# Fitting a nanobody to a VOC domain-containing protein

How does a binder cover a surface where hydrophobic side chains, exposed backbone and charged groups lie close together? This site on a VOC domain-containing protein poses that problem: burying nonpolar surface is favorable, but burying a polar group without a partner is costly. All structures and outcomes here are computed predictions, not laboratory measurements.

Target sequence: MNIARLDHLVLTVTDIQRSCDFYERVLGFGITSFEENRKALTFGNQKINLHEAGKEFEPKAKAPIPGSADLCFIAKEPLDDVVTHLRNLAIPIEEGPVVCTGATSSILSVYIRDPDENLIEISNEIKK

Starting nanobody: EVQLVESGGGVVQPGGSLRLSCAASGFTSDEILMYWYRQAAGIERELIASIVDDENIIYVDSVKGRFTISRDNSENTMYLQMNSLRAEDTGLYYCAASEAVDRDLVGNPKKYWGQGTLVTVSS

Here is the predicted structure of the unmutated complex.
């Protein structure tokens, strides 16, 4: 068995529009709507599908709980510009800058919270 | 053990320039993030700049365009070139460093601190 990548995940949120507003404004994600009230966040070649807590579509995770995610996104912009952007939006940086181990290299990271208190790491890959 | 020694603090007039150095020794990791913090009287230390290498530098807004952080990779020496100094830049300037960790496995990286070097901007 040889899995190439994680294609997408489902994020369960308390308020879909609030989450869409956050990810679009803060992370520059695209918002895709399909059928009635189904939303996805898009970025790069990937997506995150959204479910509203208590109104999840079947089949679903056993315990779809808002705030249970810890996600890391690699930014194309230099992290210096990311930090300026976050401060201009008054988004608190909970931790960082720090250097951490990423999937393929060391990464320079800062950490923020989304509307459901999911932990969001925003990073640049450190090239050797 | 990682040791950090700051130097280059002093008294300077507004609009002047000063260059701080931080000599680092005892590194065992391949990648070290180095920081400059400052502490004005009566407030908490604040991060002002950090550097891994020439491509991975972060500044706070209040110093962008006036301060330049740099690093000599061969000597593990970090510098802070401070230009267009203002009275509000007065404070203790600390060098700090941390090593790369897998945060999900070991938690937050340990941060090492220097003793600080005083910068006074006054007429």
């Amino acid at each position: 068995m040889n899995i190439a990548r994680l294609d997408h995940l489902v994020l369960t949120v308390t308020d879909i529009q609030r989450s869409c507003d956050f990810y679009e404004r803060v992370l520059g994600f695209g918002i895709t709507s399909f059928e009635e009230n189904r939303k996805a966040l898009t970025f790069g070649n990937q997506k995150i599908n959204l479910h509203e807590a208590g109104k999840e579509f079947e089949p679903k995770a056993k315990a779809p709980i808002p705030g249970s995610a810890d996600l890391c996104f690699i930014a194309k912009e230099p992290l210096d510009d990311v930090v300026t952007h976050l401060r201009n939006l008054a988004i608190p940086i909970e931790e960082g800058p720090v250097v951490c181990t990423g999937a393929t290299s060391s990464i320079l990271s800062v950490y923020i919270r989304d509307p459901d208190e999911n932990l969001i790491e925003i990073s640049n890959e450190i090239k050797k | 053990e990682v040791q950090l020694v700051e130097s280059g603090g002093g008294v300077v007039q507004p609009g002047g320039s000063l260059r701080l150095s931080c000599a680092a020794s005892g590194f065992t990791s391949d990648e070290i993030l180095m920081y400059w913090y400052r502490q004005a009287a009566g407030i908490e230390r604040e991060l002002i700049a950090s550097i891994v290498d020439d491509e991975n530098i972060i500044y706070v807004d209040s110093v962008k365009g006036r301060f330049t952080i740099s690093r000599d990779n061969s000597e593990n020496t970090m510098y802070l070139q401070m230009n267009s100094l203002r009275a509000e830049d007065t404070g203790l300037y600390y060098c700090a460093a941390s090593e790369a960790v897998d945060r999900d496995l070991v938690g937050n990286p340990k941060k090492y601190w220097g003793q600080g070097t005083l910068v006074t901007v006054s007429s």

Residues are numbered sequentially along each chain, not by an antibody scheme. Each trial makes substitutions in the current lead, the best nanobody so far.

## CDR2 and its neighboring loops

What does N56D do in CDR2, where the asparagine brushes target Leu108, Asn124, Glu125 and Ile126? The variant ranks far below the starting design, and no reliable pose emerges. Repulsion between the new carboxylate and target Glu125 is a plausible cause.

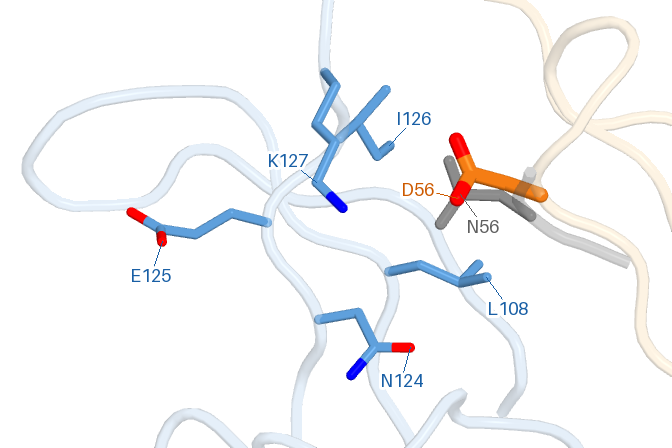
N56D, with the old side chain gray, the new one orange, and target Leu108, Asn124, Glu125, Ile126 and Lys127 blue. The close-ups each come from a single predicted structure, whose polar contacts are dashed; the text counts only contacts that most of the models share.

How does D53M fare with R103N? Binder Asp53 grazes target Ile126 and Lys127, while Arg103 in CDR3 rests on target Cys100 and Tyr111, hydrogen bonding to the latter. The pair ranks lower. The methionine stays peripheral and the asparagine hardly reaches the target, so losing arginine's length probably outweighs the contacts gained elsewhere.

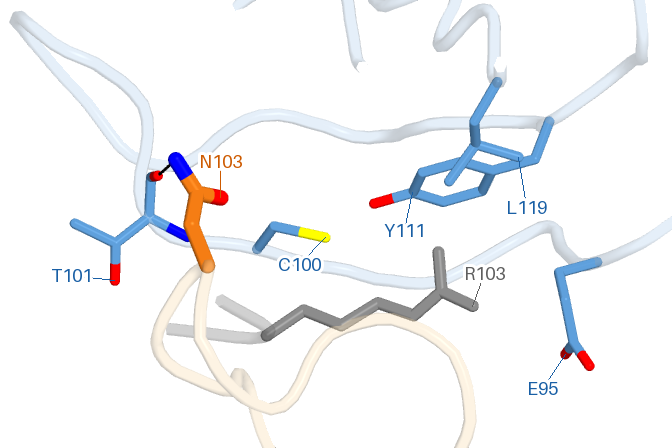
R103N beside target Cys100, Thr101 and Tyr111.

What happens with L33Y and I57P? Leu33 in CDR1 nestles against target Pro97, Val98, Val99 and Leu108, and binder Ile57 skims target Asp80. The design scores far below the current lead and cannot be placed confidently. Tyrosine may crowd the hydrophobic patch, or proline may distort the CDR2 backbone.

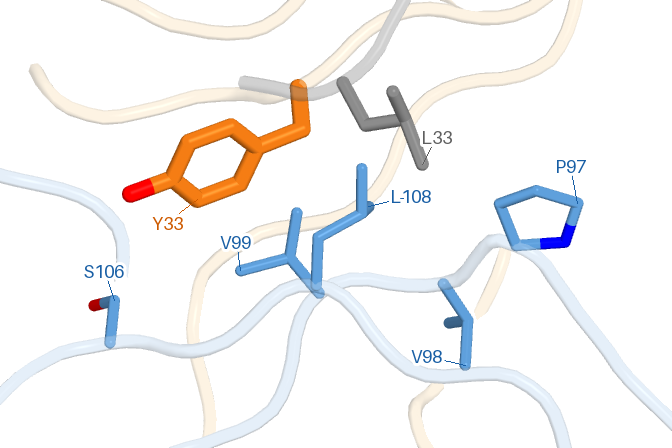
L33Y among target Pro97, Val98, Val99 and Leu108.

## CDR3 and the target strand around Val99

What comes of A100E, at a CDR3 alanine that touches target Val99? It ranks higher and becomes the current lead. The glutamate lies along target Val99, Cys100, Thr101 and Ser106, hydrogen bonding to the last two. Binder Val101 adds a backbone hydrogen bond with target Val99, while binder Glu31 gives up its bond to target Ser106. A longer side chain with an acceptor at its tip seems to suit these hydroxyl-bearing residues.

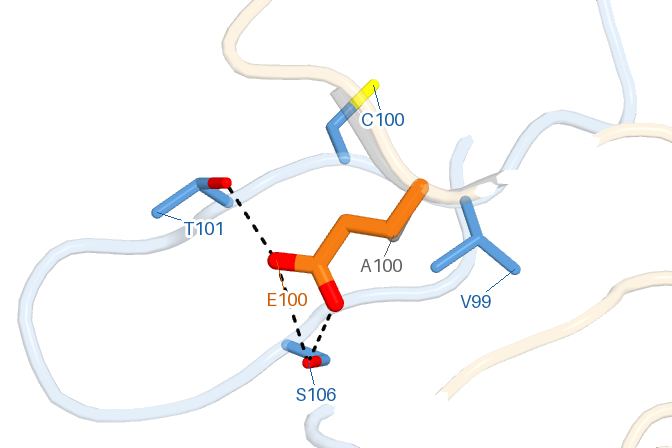
A100E with target Val99, Cys100, Thr101 and Ser106.

How do two aromatic substitutions, N56F and R103W, compare? Binder Asn56 has only glancing contacts around target Ile126, and binder Arg103 leans on target Tyr111. Together they rank far worse. The phenylalanine meets target Ile126, and the tryptophan covers target Glu95, Val98, Cys100 and Tyr111. These added contacts do not explain the drop, though losing a positive charge near acidic residues might.

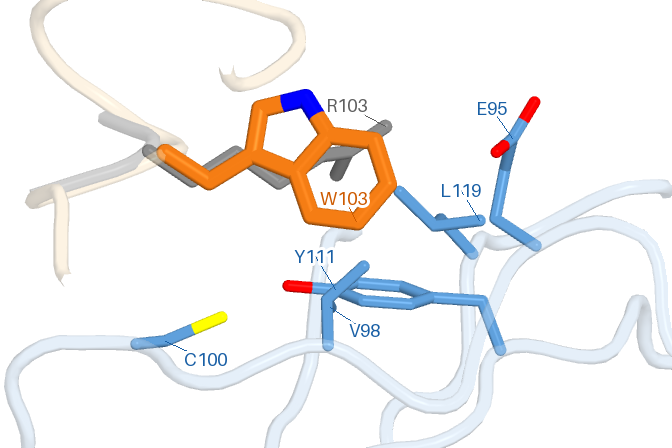
R103W near target Glu95, Val98, Cys100 and Tyr111.

What about L33R with R103S, replacing the leucine on the target's Pro97 patch and the arginine on target Tyr111? This variant scores far below the current lead, without a dependable pose. Burying a charge among hydrophobic residues is probably costly, and serine lacks arginine's reach, but the effects cannot be separated.

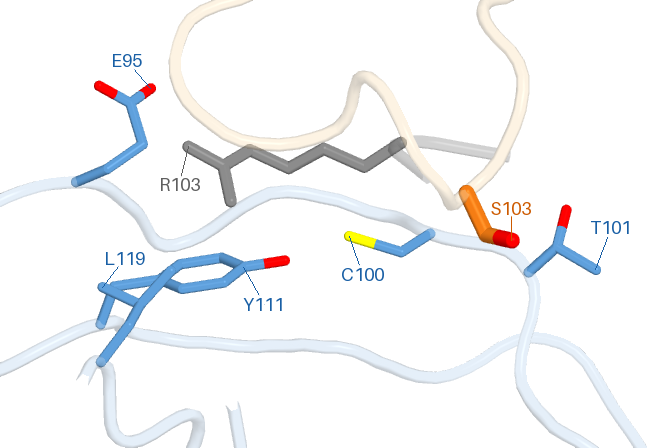
R103S alongside target Cys100, Thr101 and Tyr111.

Where do Y59K and P109Y leave the design? Binder Tyr59 hydrogen bonds through its backbone to target Asp80, and Pro109 in CDR3 sits against target Val98. The ranking is about the same, so neither is kept. Both contacts persist, and changes elsewhere may cancel: binder Arg103 gains a salt bridge to target Asp70, for example, while binder Asp102 leaves target Thr101.

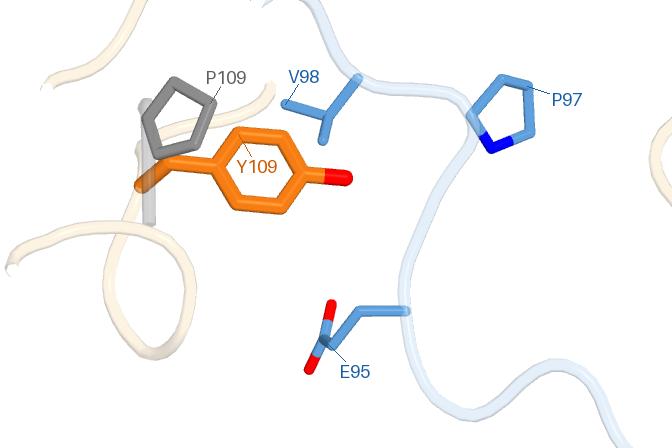
P109Y next to target Glu95, Pro97 and Val98.

## CDR2 over target Pro97 and Asp80

What is the effect of S50F, at a serine that just reaches target Pro97? It ranks lower. The ring settles on target Pro97 and Leu108, but the pose shifts and binder Leu33 loses those same residues. The added bulk appears to displace an existing contact.

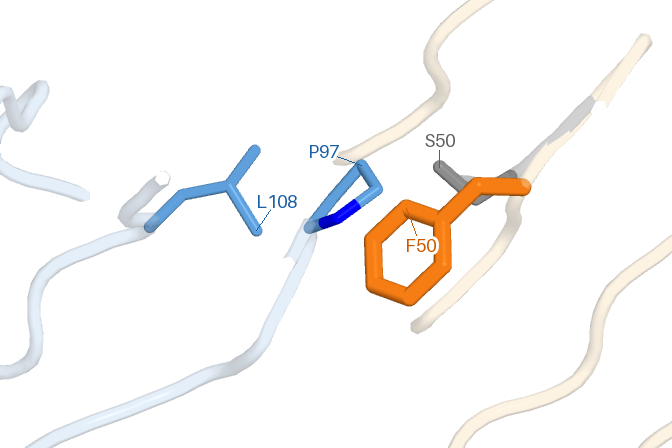
S50F with target Pro97 and Leu108.

How does I58L perform with E100W? Binder Ile58 contacts target Leu79, Val83 and Pro97, while binder Glu100 follows the strand, bonding to target Thr101 and Ser106. The result ranks far worse. Leucine trades target Val83 for Asp80, and tryptophan touches target Val99 and Ser106 without either hydrogen bond. Those missing bonds are a likely cause, though leucine's different branching may contribute.

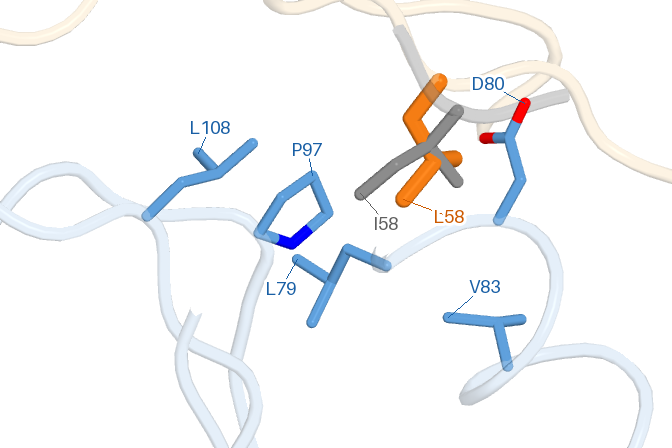
I58L among target Leu79, Asp80, Val83 and Pro97.

Does Y59F matter, at the tyrosine whose backbone bonds to target Asp80? The variant scores about level with the current lead and is not carried forward. The bond survives, as it did with lysine, presumably because it needs no particular side chain.

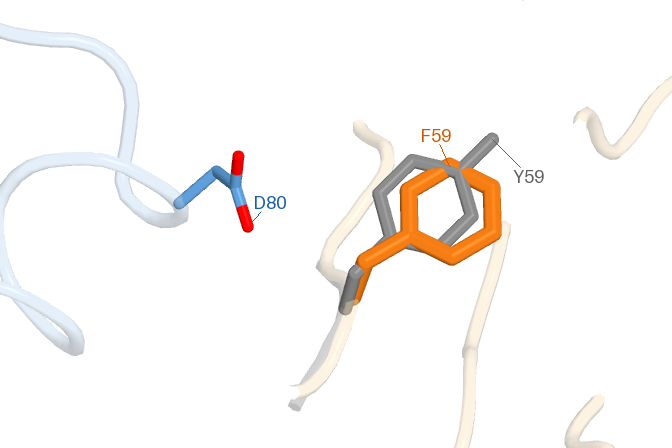
Y59F beside target Asp80.

## The loops around target Val98

What follows from P109A, at the proline resting on target Val98? The design ranks better, and P109A joins A100E in the current lead. Alanine has no lasting target contact, but binder Arg103 gains a salt bridge to target Asp70 and a backbone hydrogen bond to target Thr101, while binder Glu100 loses its bond to that threonine. Removing proline may let CDR3 resettle. The tyrosine variant gained the same salt bridge without ranking higher, so that bridge alone seems insufficient.

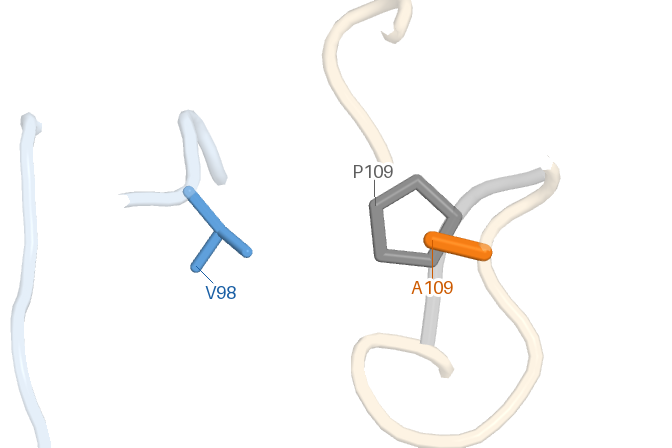
P109A near target Val98.

How do S50T and V106E fare together? Binder Ser50 grazes target Pro97, and Val106 in CDR3 lies against target Val98, Cys100 and Tyr111. They score below the current lead. Threonine makes fuller contact with target Pro97, but the glutamate finds no stable partner, and binder Arg103 loses its salt bridges to target Asp70 and Glu121. A carboxylate is probably a poor match for a hydrophobic spot with acidic neighbors.

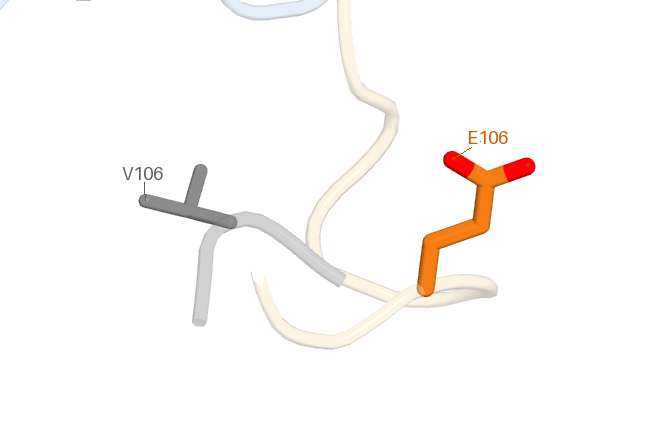
V106E, with the old binder laid onto the new pose and no target residue close enough to draw.

## The target strand and the flank near Ile126

What does N56L do with E100S? Binder Asn56 skirts the flank, while binder Glu100 contacts target Val99 and Cys100 and bonds to target Ser106. The combination ranks far lower. Leucine presses on target Leu108, Asn124 and Ile126, but binder Ile58 loses target Leu108, and the serine retains only target Val99. Either serine's short reach or crowding by leucine could be responsible.

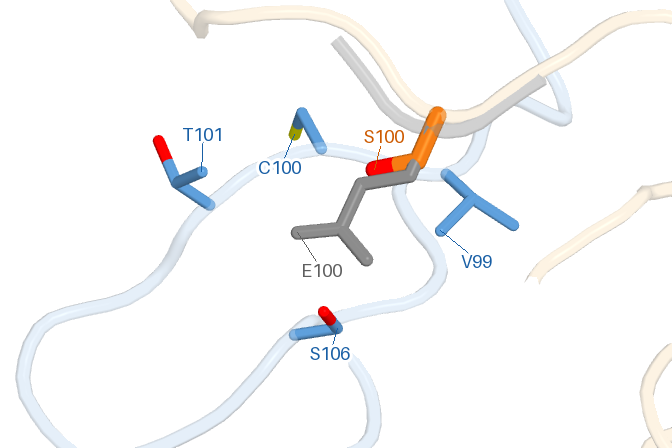
E100S with target Val99, Cys100, Thr101 and Ser106.

And L33Y by itself, where leucine spans target Pro97, Val98, Val99 and Leu108? It scores far below the current lead. Of those partners, tyrosine keeps only Val99, suggesting that its long, flat ring cannot follow a surface that branched leucine fits. This substitution could also account for the earlier result with I57P.

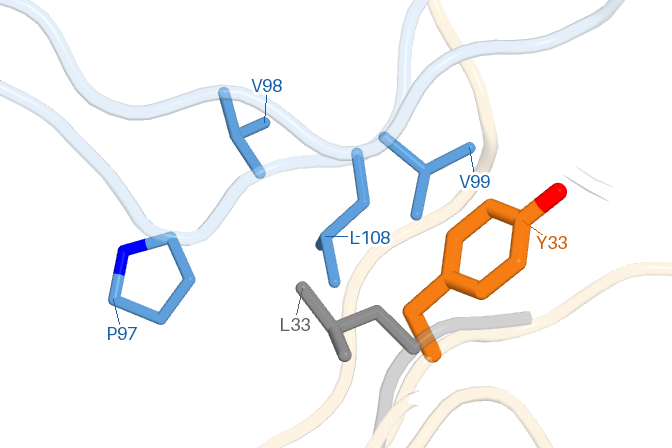
L33Y beside target Pro97, Val98, Val99 and Leu108.

What changes with E99P and K110E in CDR3? Binder Glu99 lightly brushes target Val99, and binder Lys110 has no persistent target contact. The pair ranks worse. Neither new residue gains a partner, while binder Arg103 loses its contact with target Cys100 and its backbone bond to target Thr101. An indirect effect on loop shape or charge seems likely.

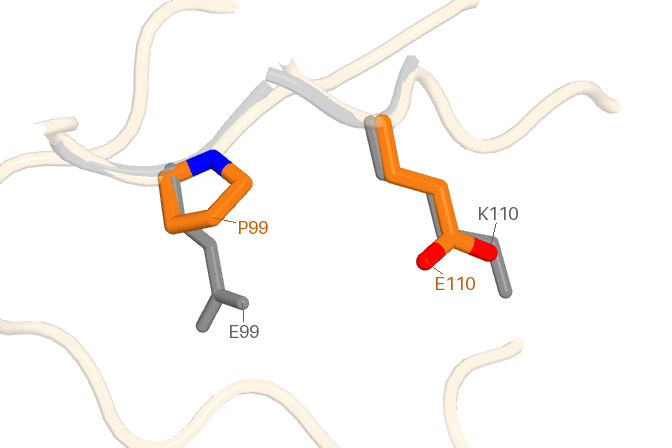
E99P and K110E, with no target residue near enough to draw.

How does N56H combine with S98Q? Binder Asn56 skims target Leu108, Asn124, Glu125 and Ile126, and Ser98 in CDR3 has no steady partner on the target. The design scores above the current lead, and both substitutions are kept. Histidine hydrogen bonds to the backbone of target Glu125 and rests on target Ile126. Glutamine lies against target Val98 and bonds to the backbone of target Val99. Combining packing with backbone recognition plausibly helps, though neither substitution can be credited alone.

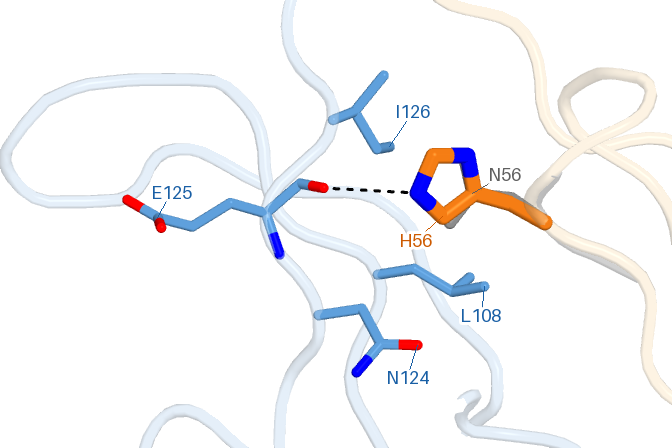
N56H with target Leu108, Asn124, Glu125 and Ile126.

## The whole interface

The best design carries N56H, S98Q, A100E and P109A. It ranks far above the start, with a confidently predicted interface.

Final nanobody: EVQLVESGGGVVQPGGSLRLSCAASGFTSDEILMYWYRQAAGIERELIASIVDDEHIIYVDSVKGRFTISRDNSENTMYLQMNSLRAEDTGLYYCAAQEEVDRDLVGNAKKYWGQGTLVTVSS

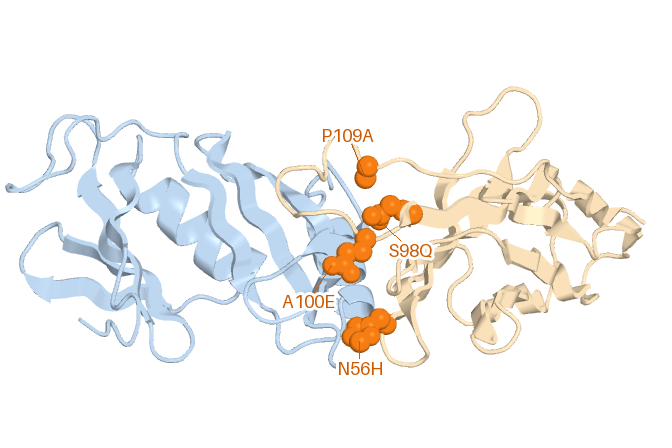
The final complex, with the target pale blue, the binder pale orange, and side chains that differ from the start as orange spheres.

What does this target want from a binder? The predictions favor an aliphatic center, with binder Leu33 and Ile58 around target Pro97 and Leu108, and binder Val106 against target Val98, Cys100 and Tyr111. Beside it, binder Val101 pairs backbone to backbone with the target strand.

Around that center, they favor polar side chains that both pack and bond. Binder Glu100 reaches target Ser106, binder Arg103 bridges to target Asp70 and Glu121, and binder His56 and Gln98, tested only together, engage target backbone. The binder's framework residues Asp61 and Lys64 form salt bridges with target Arg87 and Asp80, respectively. Binder position 109 does better with alanine than proline, while position 59 appears tolerant.

The predictions disfavor tyrosine at binder position 33, phenylalanine at 50 and aspartate at 56. Paired substitutions also argue, less directly, against charge at 33 or 106, large hydrophobic residues at 56, proline at 99, and replacing binder Glu100 or Arg103. Added contact seems to help most when it leaves the central packing intact and gives polar groups a partner.